The target was an HTH merR-type domain-containing protein from Pseudomonadota, and the sequence used may represent just one domain of it. Its binding site was a mostly helical surface, bordered by loops, where leucines and tryptophans lay alongside several positively charged residues.

Target sequence: MTIPRLPFKEMCAKFDVTPRTLRYYEYIELLSPEKDGRARFYGPREIARMTLILRGRRWGFSLEDIRQWLMVYDEKGNDVQLTEWLTLADRQLETLNAEAEQLAAKIDELQTTREEVAAILTKRKAAT

Starting minibinder, 93 residues: SSEGDKELDDEEAEEELKALQKEAFYLKKNKDKYSPDTLIEKLSYILARLDYVLNNAKNKKKFENKIFLLRFFVVKFLDQVMAEKRRREREQQ

Here is the predicted structure of the unmutated complex.
Amino acid sequence: MTIPRLPFKEMCAKFDVTPRTLRYYEYIELLSPEKDGRARFYGPREIARMTLILRGRRWGFSLEDIRQWLMVYDEKGNDVQLTEWLTLADRQLETLNAEAEQLAAKIDELQTTREEVAAILTKRKAAT
Amino acid sequence: SSEGDKELDDEEAEEELKALQKEAFYLKKNKDKYSPDTLIEKLSYILARLDYVLNNAKNKKKFENKIFLLRFFVVKFLDQVMAEKRRREREQQ
């Protein structure tokens, strides 16, 4: 079986990230590519880790939160890891729900103003 | 080939995901039957196939969460295997 690995530029292209971002993830030890001289290669483990990192960023987790749930060594078993992940997820859901409420209020304000402008235009066209 | 552009339908994706999950759990339960290098190879292959299934599934939304969870499980297990391999190599030197 052939296990694929990506060179640095293909890794950036696959995940649509800048070289600076990818080097930063190596610097803070979220990723540990294989090195062959000056070249860096990313196997299935690093591709999977990058996928998990970007999913966490999409949900709004900080990189330190993502480090916590990717790099925690767990000799106590899966229940401790899942409980810690749930704690982080619950905090982030609370934040996202608050942001959703703020966004809904903004949408309502714009819709109200938009309807007022539409009414003005309708009156102007009816007067001509 | 012309088959290289074919998407995986829901049944094909589900069948492969079930097989990959079964293999991952079997390897975890039976890890002492395998050398660290063999586990690394097999787990790396599972991760590559998870990426393939997600990228080629017709209905990606249906499988995203199952693939996320299995990917998380396999990455954590692979990290443990690699850490154990490094520990054994230090103790042999």

All structures here were computed, and every verdict on binding is a prediction from a modeled interface, not a measurement.

At the start, the binder's second helix laid L47 and A48 against target P44 and paired D51 with target K14. Its third helix set F68, F72 and V75 around target L52, while D79 formed salt bridges with target R45 and R49. Each candidate introduced substitutions into the working design, meaning the best binder so far.

L47I, in the second helix, was predicted to impair binding severely. Leucine had rested on target P44 and A48, but isoleucine kept only A48. Nearby, binder A48 lost target P4, and binder D51 lost its salt bridge to target K14. Isoleucine branches closer to the backbone, and that small change of shape may have shifted the helix.

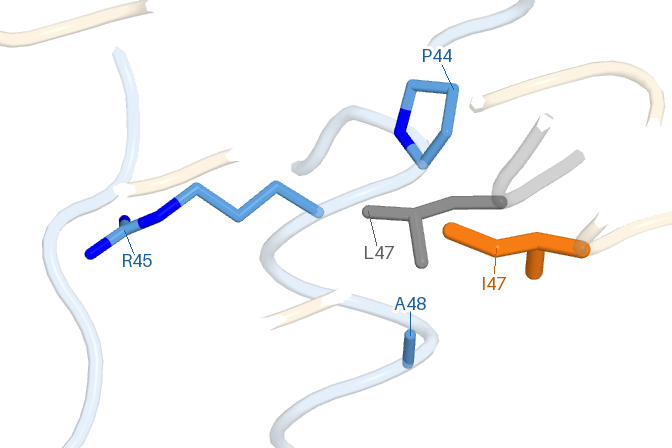
L47I beside target P44, R45 and A48, with the old side chain in gray, the new one in orange and target residues in blue. Dashes in these pictures mark polar contacts in a single prediction; a bond that most other predictions lack is treated as absent in the text.

K76L, in the third helix, was expected to enhance affinity. Lysine had hydrogen-bonded to the backbone of target L70 and V72 and leaned on target Q81. Leucine kept only the Q81 contact, while binder F72 gained target W85. Better nonpolar packing plausibly outweighed the lost hydrogen bonds, since partly burying a charge is costly. This candidate became the working design.

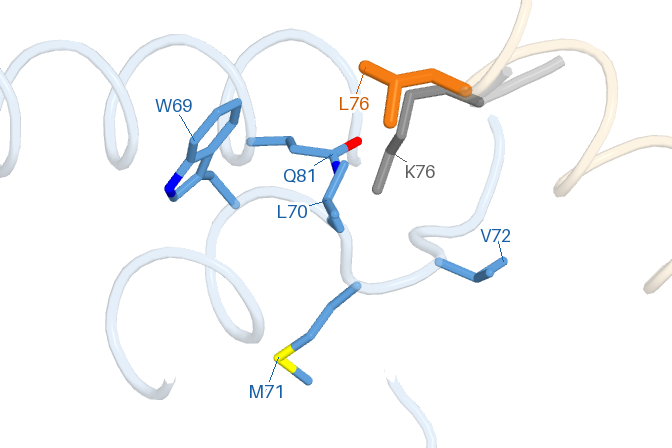
K76L among target W69, L70, V72 and Q81.

L47R was predicted to reduce affinity sharply. The binder could no longer be placed reliably, so the arginine's contacts were unknown. A long, charged side chain probably suited leucine's nonpolar spot on target P44 and A48 poorly, especially with target R45 close by.

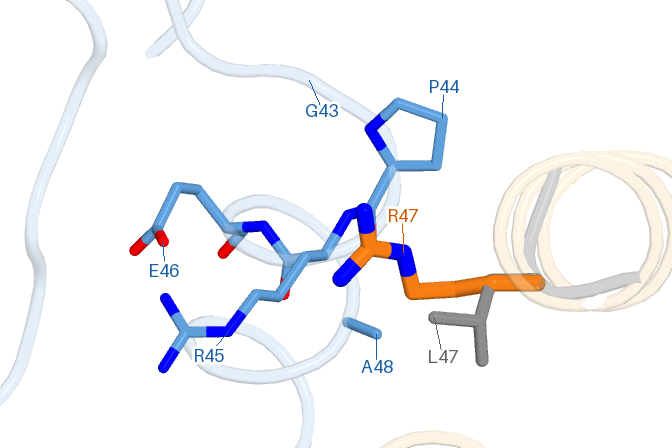
L47R overlaid on the earlier design's pose, near target P44, R45, E46 and A48.

With Y45V+L47F+V75E, binding was predicted to be greatly impaired. Binder Y45 had touched target M1, L47 had covered target P44 and A48, and V75 had sat on target A48 and L52. No dependable pose emerged. Crowding at position 47 or a buried charge at 75 could have been responsible, but the effects could not be separated.

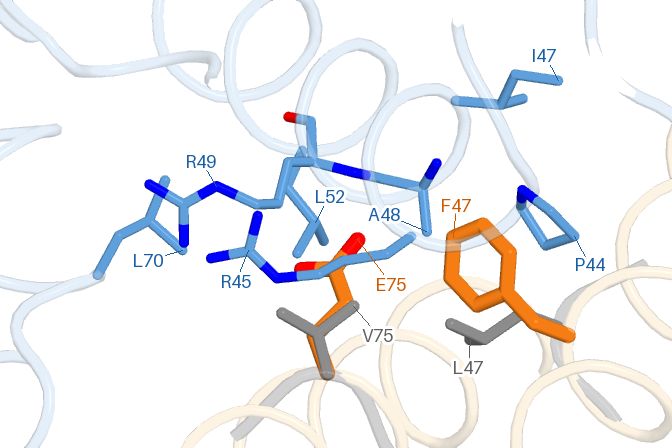
V75E and L47F superimposed on the earlier pose, with target P44, A48, R49 and L52.

K28M+D79Q+M82R was expected to reduce affinity substantially, and its placement on the target was uncertain. Binder K28, in the first helix, had only grazed target N78, whereas D79 had paired with target R45 and R49, and M82 had lain against that same R45. Removing an acid and adding an arginine beside this positive patch may have turned attraction into repulsion.

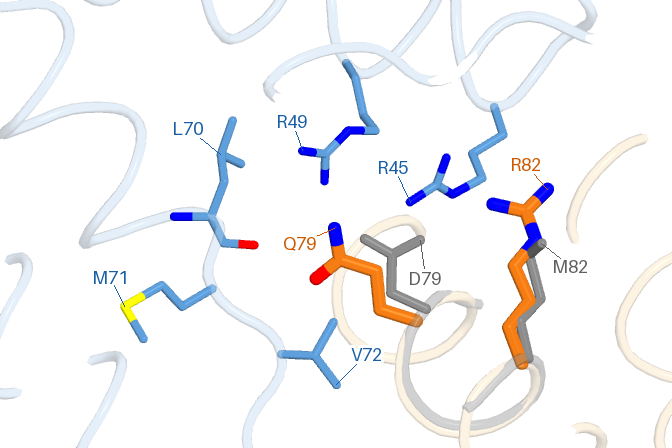
D79Q and M82R mapped onto the earlier pose, next to target R45 and R49.

For R49W+F68G, the prediction was a large reduction in affinity. Tryptophan at binder position 49 settled against target M1, which arginine had hardly reached. However, binder F68 had covered target L52, R55 and W59, and glycine only brushed R55. Binder R71 also came close to the like charge of target R55. Losing the aromatic ring seemed the likeliest cause, and glycine also tends to destabilize helices.

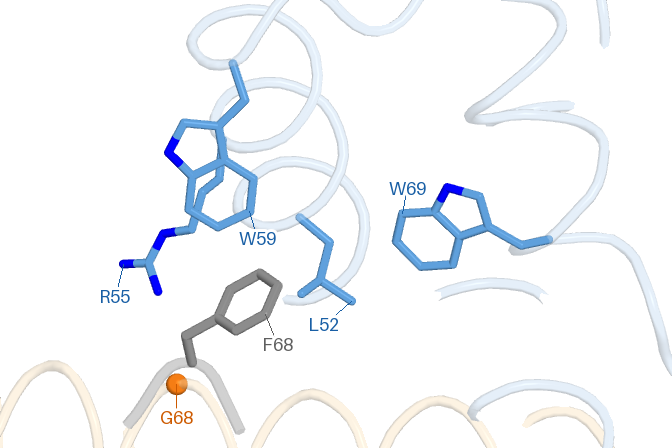
F68G facing target L52, R55, W59 and W69.

L47M+F72I was predicted to impair binding heavily. It altered both L47, on target P44 and A48, and F72, whose ring met target L52, W69 and W85. Packing may have suffered on either binder helix, but without a trustworthy pose neither substitution could be singled out. The working design still carried only K76L.

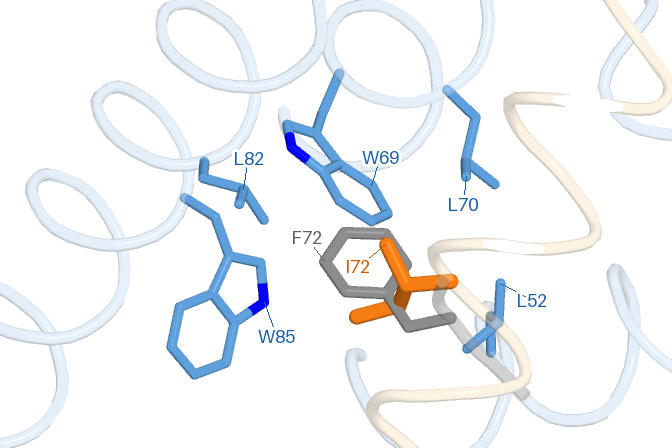
F72I with target L52, W69, L70, L82 and W85.

E3D+F68W+R71M was predicted to improve binding. Binder W68 retained phenylalanine's contacts with target L52, R55 and W59 and extended to W69 and W85, suggesting that the larger ring filled this aromatic patch better. Binder M71 kept target A48 and T51, lost L52, and removed a positive charge from the vicinity of target R55. Position 3, in a binder loop, had no lasting contact before or after. Elsewhere, binder N65 gained a hydrogen bond to target R55, and binder K31 a salt bridge to target E75. All three substitutions were carried forward, their individual shares unresolved.

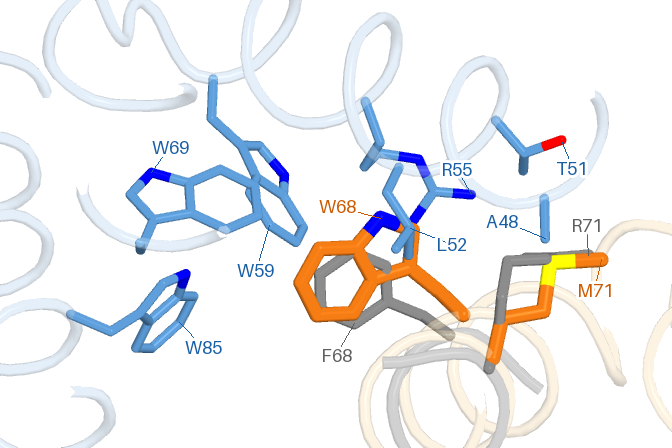
F68W and R71M against target A48, T51, L52, R55, W59, W69 and W85.

S44T+Q80K was expected to leave affinity about the same. Threonine rested on target P44, which serine had only skimmed. Lysine kept glutamine's hydrogen bond to target N78 and added bonds to target Q81 and the K76 backbone, but the binder's K31 salt bridge and its V75 contact with target A48 disappeared. Surface hydrogen bonds compete with water, which may have limited their value. The candidate was not retained.

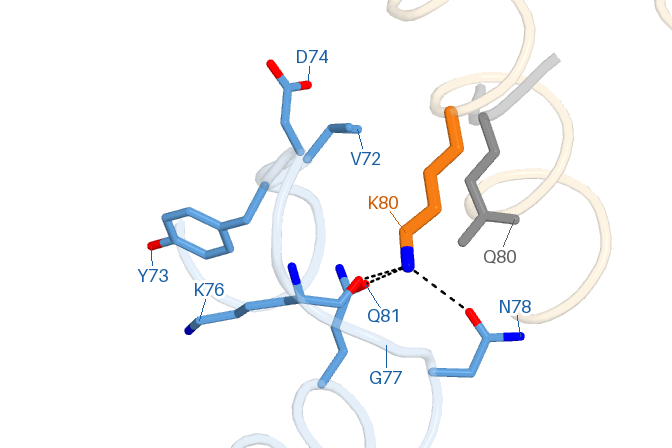
Q80K near target K76, N78 and Q81.

K31E+Y45I made little difference to predicted binding. Reversing the charge at binder position 31 removed the salt bridge to target E75, and isoleucine traded tyrosine's packing on target M1 for a glancing touch of I3. Neither original contact appeared essential, and the working design stood.

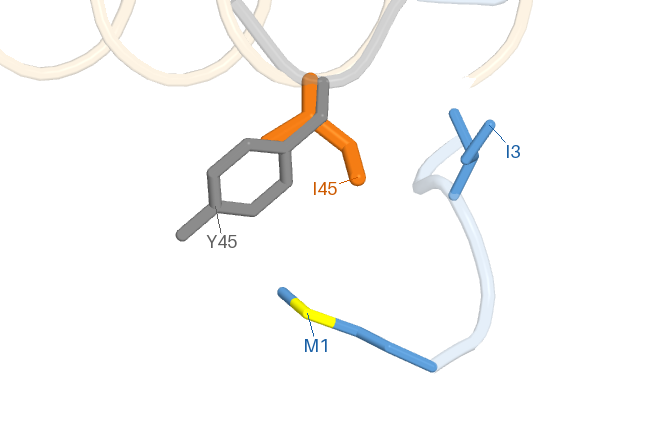
Y45I beside target M1 and I3.

Affinity was expected to hold roughly steady with K28R+F72I+D79E. Binder I72 kept target L52 and W69 but exchanged L70 and W85 for L82. Binder E79 preserved the salt bridges to target R45 and R49 and also reached Y73. Binder R28 hydrogen-bonded to the backbone of target E75, where lysine had merely brushed target N78. Isoleucine was thus tolerable at 72 in this setting, perhaps with compensation from its companions. None of the three was kept.

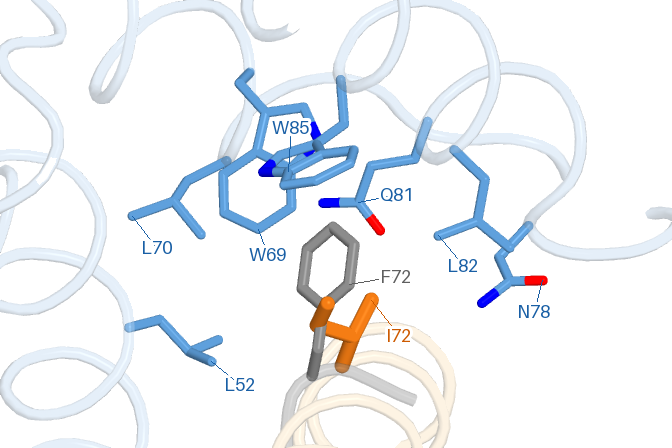
F72I surrounded by target L52, W69, L70, L82 and W85.

Y45M+N55Q was predicted to be essentially neutral for binding and was set aside. Methionine maintained tyrosine's contact with target M1 and added I3, while glutamine, like asparagine, scarcely reached target K14. This again suggested that binder position 45, on the target's N-terminal loop, accepted varied side chains.

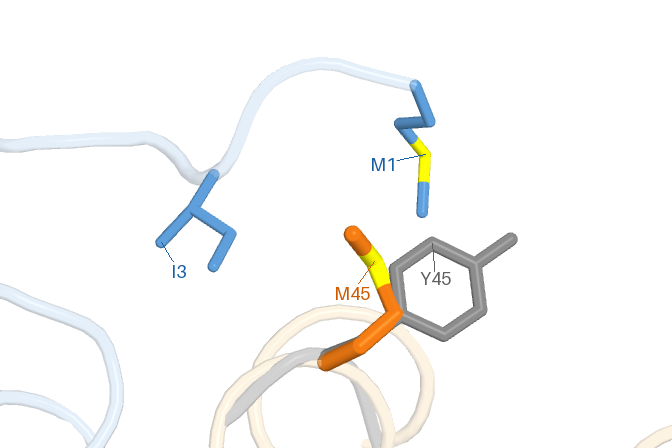
Y45M next to target M1 and I3.

L69A+L78I, both in the third helix, was expected to enhance affinity. Binder position 69 had no persistent target contact with either residue, and position 78 lay on target R45 with both, so the direct contacts did not explain the gain. Elsewhere, binder K28 gained a hydrogen bond to target N78, L47 reached target R45 and F72 reached target L82, while K31 lost target E75 and V75 lost target A48. The helices may have settled a little differently. Both substitutions entered the working design.

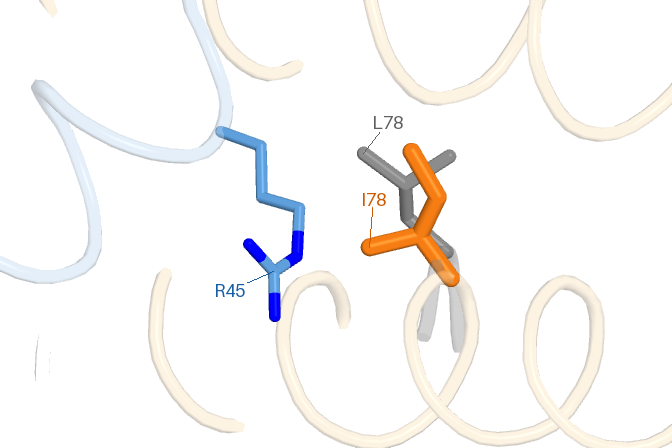
L78I alongside target R45.

F72V+M82K was predicted to impair binding. Phenylalanine had spanned target L52, W69, L70, L82 and W85, whereas valine reached only L52 and W69. Lysine replaced methionine's packing on target R45 with a nearby like charge. An underfilled pocket and charge repulsion could both have contributed.

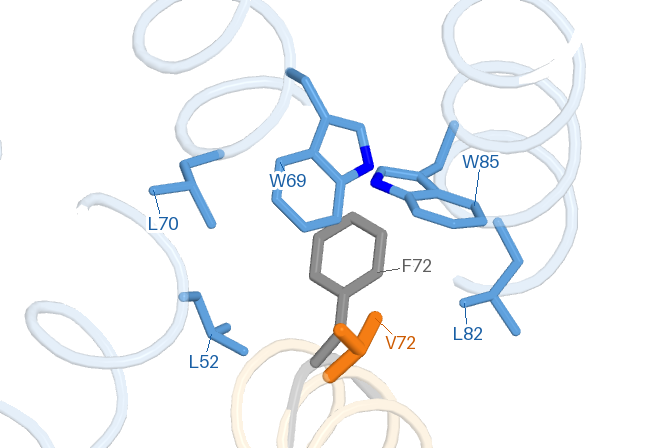
F72V amid target L52, W69, L70, L82 and W85.

Reduced affinity was the expectation for N55D+F72V. Aspartate turned a faint contact with target K14 into a salt bridge, yet valine again lost target L70, L82 and W85. Because F72V fared poorly with two different partners, one of them apparently favorable, valine was probably too small for this pocket.

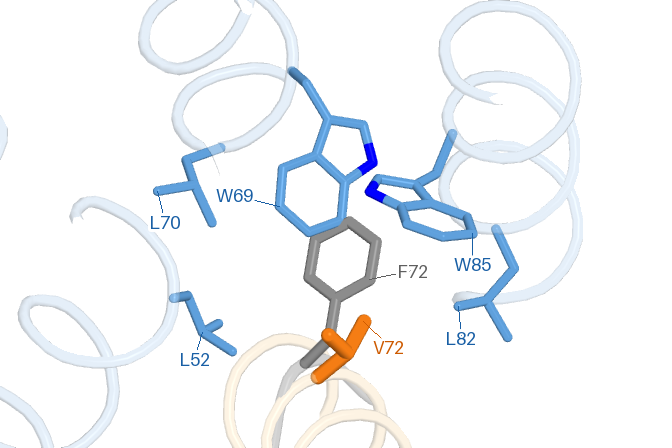
F72V shown with target L52, W69, L70, L82 and W85.

I78W was expected to leave affinity largely unchanged. Tryptophan lay against target R45 as isoleucine had. Binder W68 gained a hydrogen bond to the backbone of target L52, but binder L47 and M82 lost their hold on target R45. The extra bulk seemed only to redistribute contacts, and isoleucine stayed.

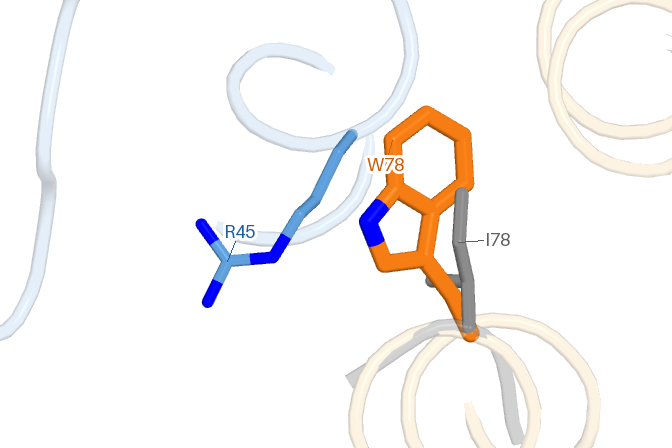
I78W against target R45.

The best design overall was the one reached with L69A+L78I, carrying E3D+F68W+L69A+R71M+K76L+L78I in all. It was predicted to improve binding greatly over the start, and its interface was modeled with confidence.

Final sequence: SSDGDKELDDEEAEEELKALQKEAFYLKKNKDKYSPDTLIEKLSYILARLDYVLNNAKNKKKFENKIWALMFFVVLFIDQVMAEKRRREREQQ

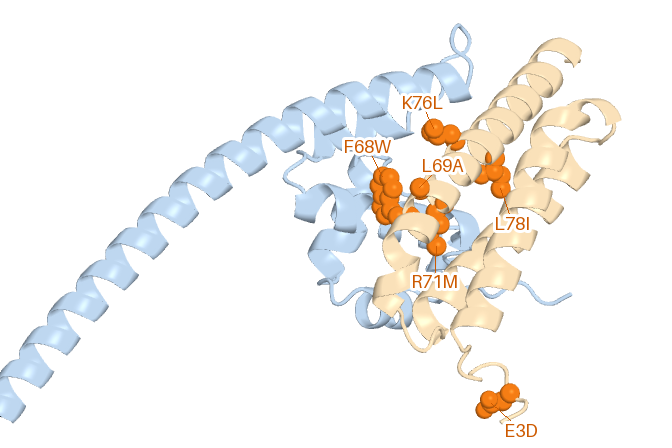
The whole final complex, with the target in pale blue, the binder in pale orange and side chains that differ from the start as orange spheres.

For this target, the predictions favored a binder whose third helix filled the patch around target L52, W59, W69 and W85 with large nonpolar side chains. Tryptophan at 68 and phenylalanine at 72 formed that core, supported by M71, V75 and L76, with K76L the only gain traceable to a single substitution. Beside the core, the favored designs kept an acid at 79 facing target R45 and R49, with nonpolar residues at 78 and 82. On the second helix they kept leucine at 47 and the D51 salt bridge to target K14. Changes at binder positions 31, 44 and 80 brought little, and 45 appeared tolerant.

The predictions argued most directly against replacing binder L47, even with its isomer. Evidence from combined substitutions also weighed against glycine at 68, valine at 72, a charge at 75, loss of the acid at 79, and a positive side chain at 82 beside the target's arginines.